Variants of a minibinder against o-succinylbenzoate synthase

The target is o-succinylbenzoate synthase from Bacillota, an enzyme of menaquinone biosynthesis. The site combines an exposed strand near its N-terminus, several loops bearing hydrophobic side chains, and a polar stretch with lysine, arginine and tyrosine. The structures and outcomes described here are all computed predictions, and none has been verified by measurement.

Target sequence: MKIVSIRLYKISLPLRFFFTTSTGQLTTKDFILLSLTDEDGHTGYGECSAFPTPFYTEEFRDSAFLLLKDQLLPALLNQSIKSPQQLQDLFRPIRRNNMAKAAVDTAIWDLFAKQNHQSLAKAIGGNKSLVTAGISIGIQPSPNKLVEKVRNYLQAGYQRIKVKIKPGADYQYLKAVRNEFPDIMLMADANSAYRLADTDKLKQLDELHLLMIEQPLEADDLLHHAQLQQQLATPLCLDESINSLADAQAMYQLGSGKIINIKVSKVGGLTTANKIQEFAQTHQLNCWCGGMLGSGVARAADIAVATLPGFTLPNDISASQRYFNHDIIKPEIDLTNGKIKVPTAPGIGYDLNWDIIRRYTTEKVTL

Starting binder, 78 residues: STLEDAAEFLLLSVEGADPDGGDWTFSVDEETNSVSVASDKGPLTFDAPNMTPDEMEETMNDVMEVMGPMEEEDIYSR

Modelled complex:
Amino acid sequence: MKIVSIRLYKISLPLRFFFTTSTGQLTTKDFILLSLTDEDGHTGYGECSAFPTPFYTEEFRDSAFLLLKDQLLPALLNQSIKSPQQLQDLFRPIRRNNMAKAAVDTAIWDLFAKQNHQSLAKAIGGNKSLVTAGISIGIQPSPNKLVEKVRNYLQAGYQRIKVKIKPGADYQYLKAVRNEFPDIMLMADANSAYRLADTDKLKQLDELHLLMIEQPLEADDLLHHAQLQQQLATPLCLDESINSLADAQAMYQLGSGKIINIKVSKVGGLTTANKIQEFAQTHQLNCWCGGMLGSGVARAADIAVATLPGFTLPNDISASQRYFNHDIIKPEIDLTNGKIKVPTAPGIGYDLNWDIIRRYTTEKVTL
Amino acid sequence: STLEDAAEFLLLSVEGADPDGGDWTFSVDEETNSVSVASDKGPLTFDAPNMTPDEMEETMNDVMEVMGPMEEEDIYSR
Repeated sequence: MKIVSIRLYKISLPLRFFFTTSTGQLTTKDFILLSLTDEDGHTGYGECSAFPTPFYTEEFRDSAFLLLKDQLLPALLNQSIKSPQQLQDLFRPIRRNNMAKAAVDTAIWDLFAKQNHQSLAKAIGGNKSLVTAGISIGIQPSPNKLVEKVRNYLQAGYQRIKVKIKPGADYQYLKAVRNEFPDIMLMADANSAYRLADTDKLKQLDELHLLMIEQPLEADDLLHHAQLQQQLATPLCLDESINSLADAQAMYQLGSGKIINIKVSKVGGLTTANKIQEFAQTHQLNCWCGGMLGSGVARAADIAVATLPGFTLPNDISASQRYFNHDIIKPEIDLTNGKIKVPTAPGIGYDLNWDIIRRYTTEKVTL
Repeated sequence: STLEDAAEFLLLSVEGADPDGGDWTFSVDEETNSVSVASDKGPLTFDAPNMTPDEMEETMNDVMEVMGPMEEEDIYSR
């Protein structure tokens, strides 16, 4: 395929809520929409989910916009693209910047899928018609309150319950849930709140038969995660530590965990996400898809990746209405009994809501 | 769940519920469907005119999981 038109949109999409602090107000989700049109008139879409400031990764929206405009996207105009995998060779000179790369990768996969009259899920090798979502429950005032929340979510059809833990709010909370619900898929999310010195505390959780403990230690510390995993029966899940196939290979070689939370933006797109899940399948690792507060285009990519065979666990993919009165896609993403129907239409399988996009675009560039 | 439940959730989600952080209180405004926490650092308010209290907790949890507390110096884990 040959790309004949490229457009970038800086979007400030209104949230369903206002979050007001002494220093400012969060009222919009700020992101970049990428549009690639080929010579046959197909258009592929990608989303860059980089936040306005670099608190999560080195990327922020304006740095990613500049990188897309001046470095990544000009390379596409000079090339005949025969497969989505070619992007890795084109972008080899550009280090890191995974969220910007993910936008391009997703847009090219969407074009490829549309050109071949396939859903994005089918085009990348997925074969599921439904994607299972779990639910994440934050800090509760008591173990009994947590049990009541879990009861309500189980009645709503969720099968995997994720409970945030920290030192001082771990064993007693999880034990209360396990005592009430002996057989549920229960996991803990530690969000790097622990240190290797806490090994004995985390080992106490083994009797609770958790599905996993997510990211107990610092993101850059695969070695201490390996030492911790060696002491625990509970599988460790790595999130922030895994940004590439090489990180997944190091995780396996060291024994730093047994489960990977793949975020499409974090790993640089669907191509790398697929390589990681293929590696995981042949090395007794399991994957699930996490989210990054994306709009409908990013969520469509998450749904597609979750259909891959190595995604064996419930995902963190939410309905559009969790954040937005109006998403940038039609129809909006929704859940029924903790599941999402995988679209079958070509590409991402959703139409763009151009009225919403035009209304909330703050800057548009055509290359 | 009630607006008071969502307000209590917001309070518990504020990073640096520091033992030395002073008097944290919470309040609700049913007219605007909003919840607030207040301390010596000033008010933190979540307004969601079209959400149930359960939806507010789910959304606050997602935002806090990715973005962290907005007013406090973050303990960088990465």

The binder's third strand pairs with the target's strand, through backbone hydrogen bonds to target Phe18 and Thr20. Its second helix runs from target Lys149 past Arg322 to Leu293, and its first helix lies against the target loop from Gly138 to Pro141. Each mutant is made from the best design so far and compared with it.

Adding D5Y to the binder is predicted to weaken binding. Asp5, in the binder's first helix, forms a salt bridge with target Lys145. The tyrosine instead hydrogen-bonds to target Gln140 and lies against Pro141, Lys145 and Lys149, while binder Ser1, Leu10 and Leu12 lose contacts. The new packing apparently cannot repay those losses and the missing charge pair, so Asp5 stays.

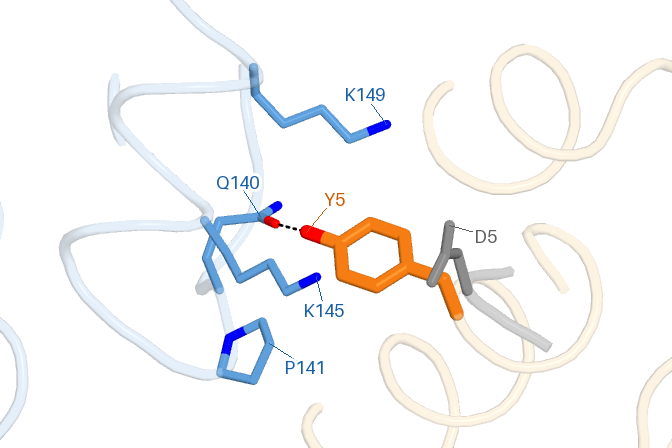
D5Y, with the old side chain in gray, the new one in orange, and target Gln140, Pro141, Lys145 and Lys149 in blue. Throughout, dashed lines are the polar contacts of just the one model drawn; the description keeps to bonds found in a majority of the models.

With E57Y, the modelled interaction is badly undermined. Glu57, in the binder's second helix, pairs with target Lys149. The tyrosine still rests against that lysine and hydrogen-bonds to target Gln140, but the salt bridge is gone. As at position 5, a carboxylate seems a better partner for the lysine than a ring, and the replacement is dropped.

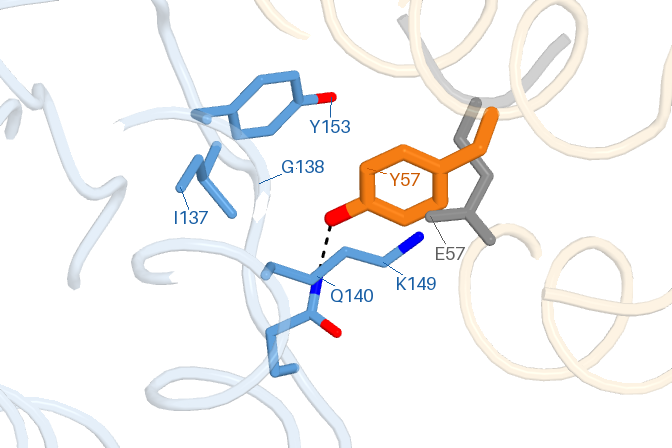
E57Y among target Ile137, Gly138, Gln140, Lys149 and Tyr153.

Set against the best design so far, K41Y is predicted to roughly match it. Lys41 sits in a binder loop and only grazes target Ser22, and the tyrosine finds no lasting partner. There seems little to gain or lose here, and the starting design stands.

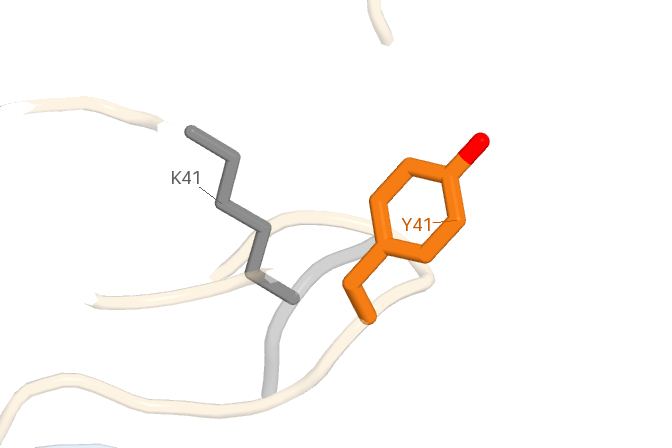
K41Y, with no target residue near enough to be drawn.

The E72I mutant's predicted affinity rises above that of the best design so far. Glu72, in the binder's third helix, has no stable contact with the target, whereas isoleucine packs against target Phe19. Covering an aromatic ring with a branched hydrocarbon is a plausible source of the gain. The interface also adjusts elsewhere: binder Pro43, Asp47 and Glu57 add contacts with target Ser22, Phe18 and Gln140, respectively, while binder Ser1, Leu10 and Leu44 give some up. E72I is carried forward.

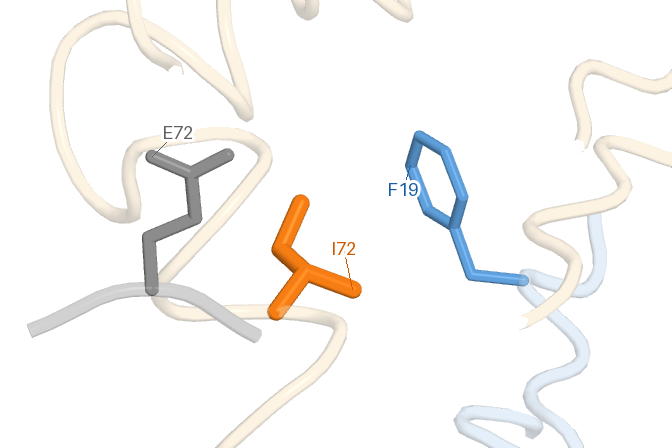
E72I beside target Phe19, with the old binder laid onto the new pose.

Adding F9M should make little difference to predicted binding. In the binder's first helix, phenylalanine and methionine both lie against target Gly138. A glycine offers only backbone to cover, which either nonpolar side chain apparently does adequately. Phe9 is retained.

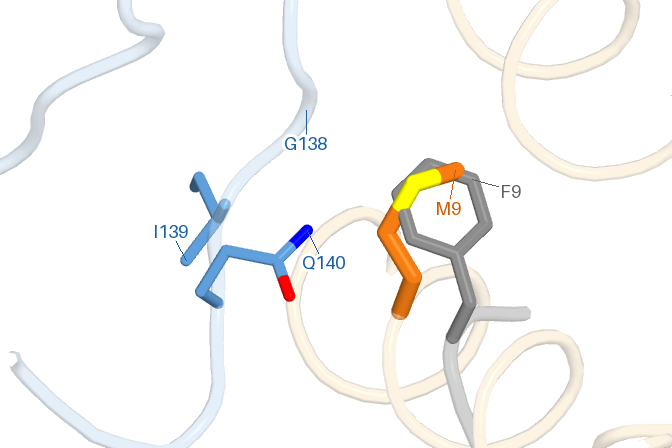
F9M with target Gly138, Ile139 and Gln140.

Because of L44H, the predicted interaction is severely weakened. In the best design so far, Leu44 of the binder's pairing strand rests on target Phe19. The mutant cannot be placed on the target with confidence, so its contacts are unknown. A polar imidazole may be a poor substitute in this hydrophobic cluster, and the leucine stays.

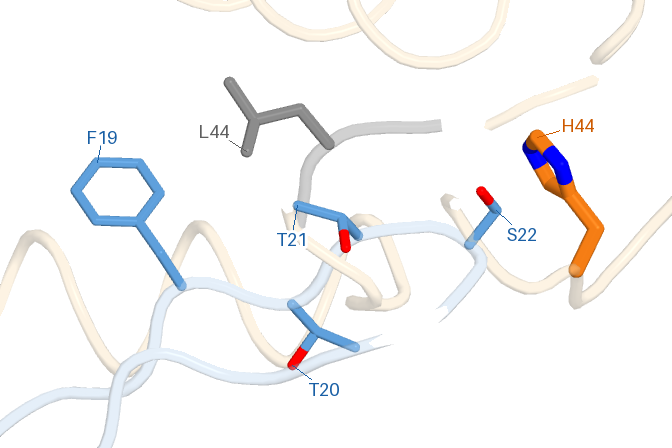
L44H laid onto the earlier design's pose, with target Phe19, Thr20, Thr21 and Ser22.

In the computed comparison, E58V comes out level with the best design so far. Glu58, in the binder's second helix, hydrogen-bonds to target Tyr153, forms a salt bridge with Arg322 and packs against both. Valine keeps only the packing, which suggests that the polar bonds bring little net benefit here. The replacement is not kept.

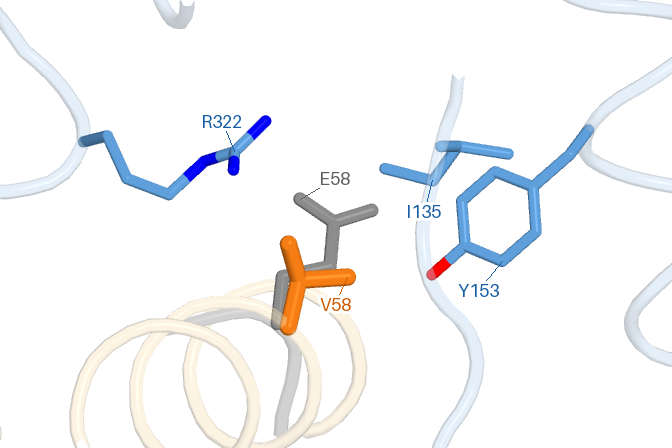
E58V next to target Ile135, Tyr153 and Arg322.

The V63I mutant's affinity is expected to stay about where it was. Both side chains reach from the binder's second helix to target Phe17 and Phe19, and in the mutant binder Met60 also touches Phe19. There appears to be room for the extra carbon but no clear reward for it, so Val63 remains.

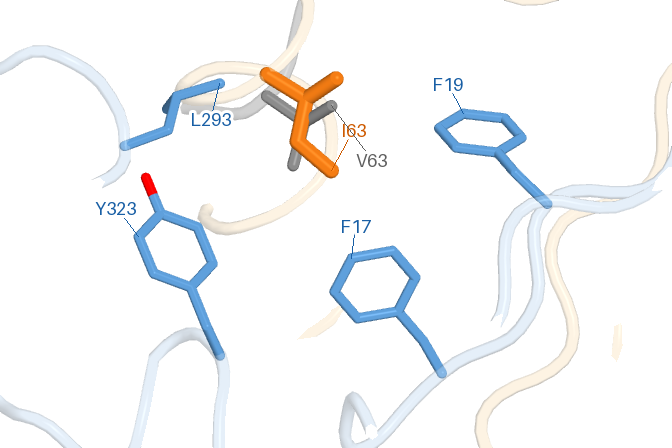
V63I among target Phe17, Phe19, Leu293 and Tyr323.

Adding D62L is predicted to leave binding much the same. Binder Asp62, on the same helix, makes a salt bridge with target Arg322 and a hydrogen bond to Tyr323. Leucine simply leans on the arginine, and binder Thr59 shifts its packing from Tyr323 to Arg322. Nonpolar contact with the arginine's long side chain may offset the lost bonds. Asp62 is retained.

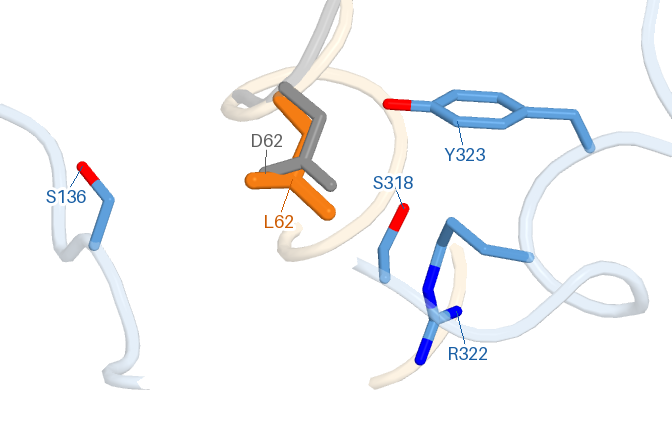
D62L with target Ser136, Ser318, Arg322 and Tyr323.

With E55I, the computed interaction is greatly undermined. Glu55, near the start of the binder's second helix, forms a salt bridge with target Arg16 in the starting design but only brushes it in the best design so far. The mutant has no reliable placement, and so slight a contact does not explain so large a loss. The glutamate may matter for long-range attraction or for the helix itself, and it stays.

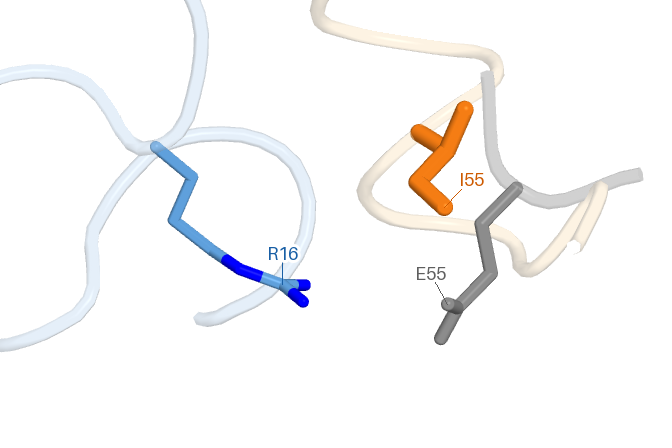
E55I laid onto the earlier design's pose, with target Arg16.

Against the best design so far, T45Y is a predicted tie. Thr45, in the binder's third strand, shares a backbone hydrogen bond with target Thr20. Tyrosine preserves it and adds some packing on that threonine, to no evident advantage. The main chain seems to do the work here, and Thr45 is kept.

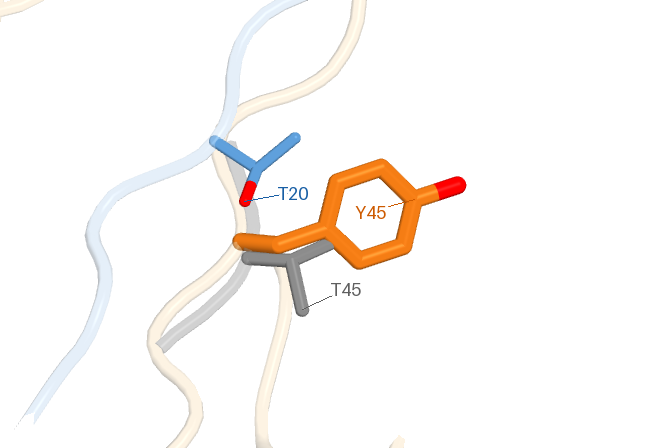
T45Y beside target Thr20.

The E71D mutant's modelled affinity stays level with that of the best design so far. Glu71, in the binder's third helix, only skims target Phe55, and the shorter aspartate makes no persistent contact. With the charge conserved and the contact marginal, probably little is at stake. The replacement is set aside.

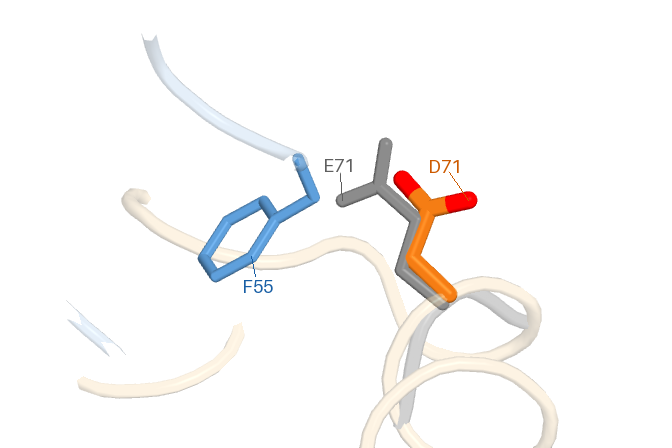
E71D near target Phe55.

Adding V66L should leave predicted binding essentially unchanged. At the end of the binder's second helix, Val66 touches target Phe51 and Leu293, and leucine exchanges Phe51 for Met292. Binder Met60 gains contact with target Phe19, while binder Glu65 loses its salt bridge to target Lys162. These changes may cancel, and Val66 stays.

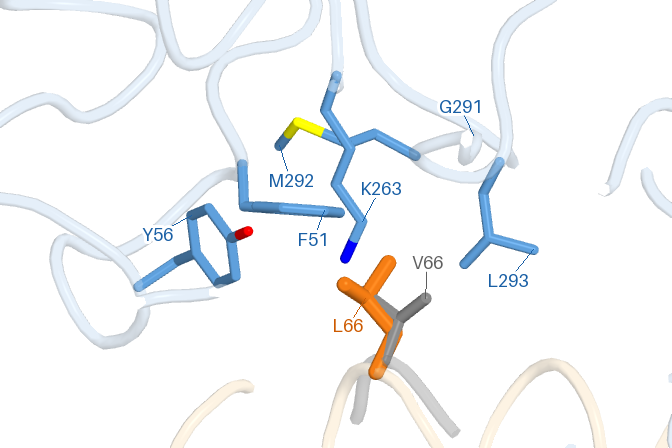
V66L among target Phe51, Tyr56, Lys263, Gly291, Met292 and Leu293.

With N50G, the modelled interaction is undisturbed. Asn50, in a binder loop, hydrogen-bonds to target Arg16 through its backbone, and glycine does the same. The side chain looks dispensable, but removing it brings no gain, so Asn50 remains.

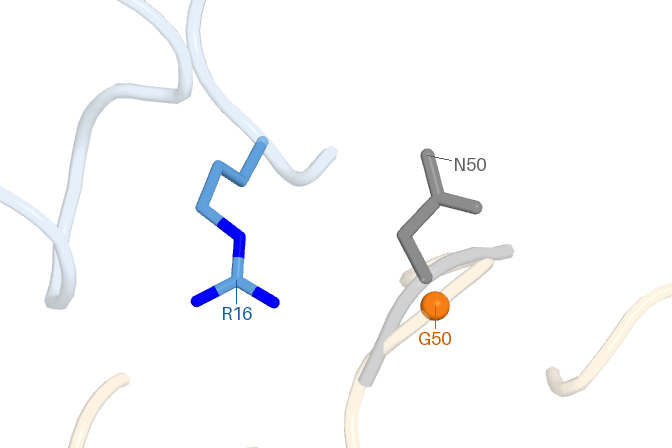
N50G beside target Arg16.

Set against the best design so far, M64F is predicted to outperform it. Met64, in the binder's second helix, touches target Phe19 in the starting design but has no steady contact once E72I is present. Phenylalanine does reach Phe19, and its rigid ring plausibly fits there better than a flexible methionine. Binder Val63 gives up its own contact with Phe19, and binder Ser77 gains a hydrogen bond to target Ser22. M64F is carried forward.

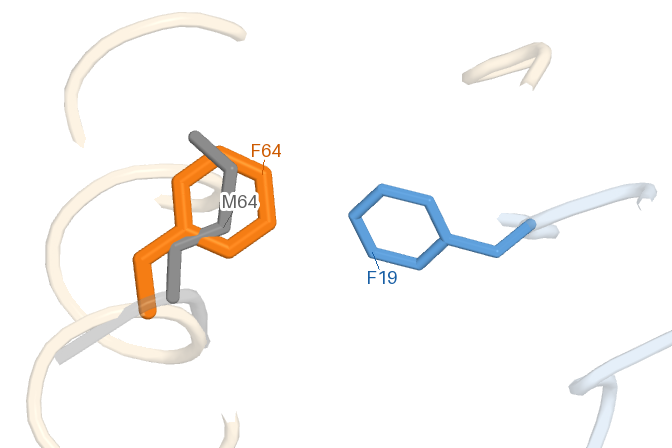
M64F beside target Phe19.

The best design overall is M64F/E72I, which is predicted to be far better than the start and has a confidently modelled interface.

Its sequence: STLEDAAEFLLLSVEGADPDGGDWTFSVDEETNSVSVASDKGPLTFDAPNMTPDEMEETMNDVFEVMGPMEIEDIYSR

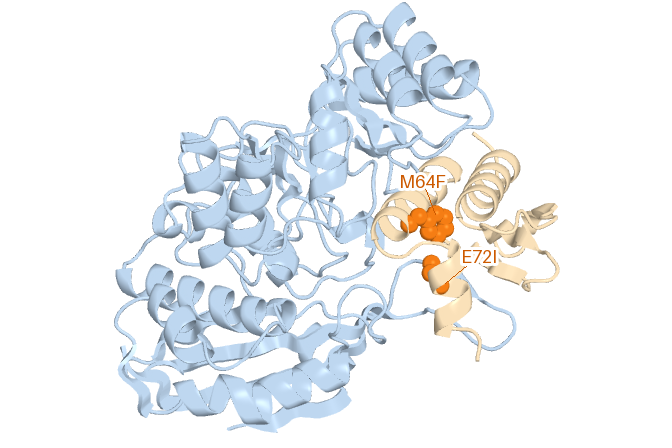
The whole final complex, with the target in pale blue, the binder in pale orange and the M64F/E72I side chains as orange spheres.

The predictions favor, above all, hydrophobic cover for target Phe19: leucine at binder position 44, phenylalanine at 46 and 64, and isoleucine at 72. Both improvements add contact with that ring, and histidine at 44 is strongly disfavored. Beside this cluster, binder positions 45, 47 and 50 hold the target through backbone hydrogen bonds, and the side chain matters little in the mutants tried at 45 and 50.

On the polar side, the predictions favor acidic residues at binder positions 5 and 57, facing target Lys145 and Lys149, and glutamate at 55, for less clear reasons. Tyrosine at 5 or 57 and isoleucine at 55 are best avoided. Not every salt bridge is needed, however, since binder positions 58 and 62, facing target Arg322, each accept an aliphatic side chain when replaced singly. Positions 9, 63 and 66 tolerate the nonpolar exchanges tried, and the peripheral replacements at 41 and 71 offer no predicted gain.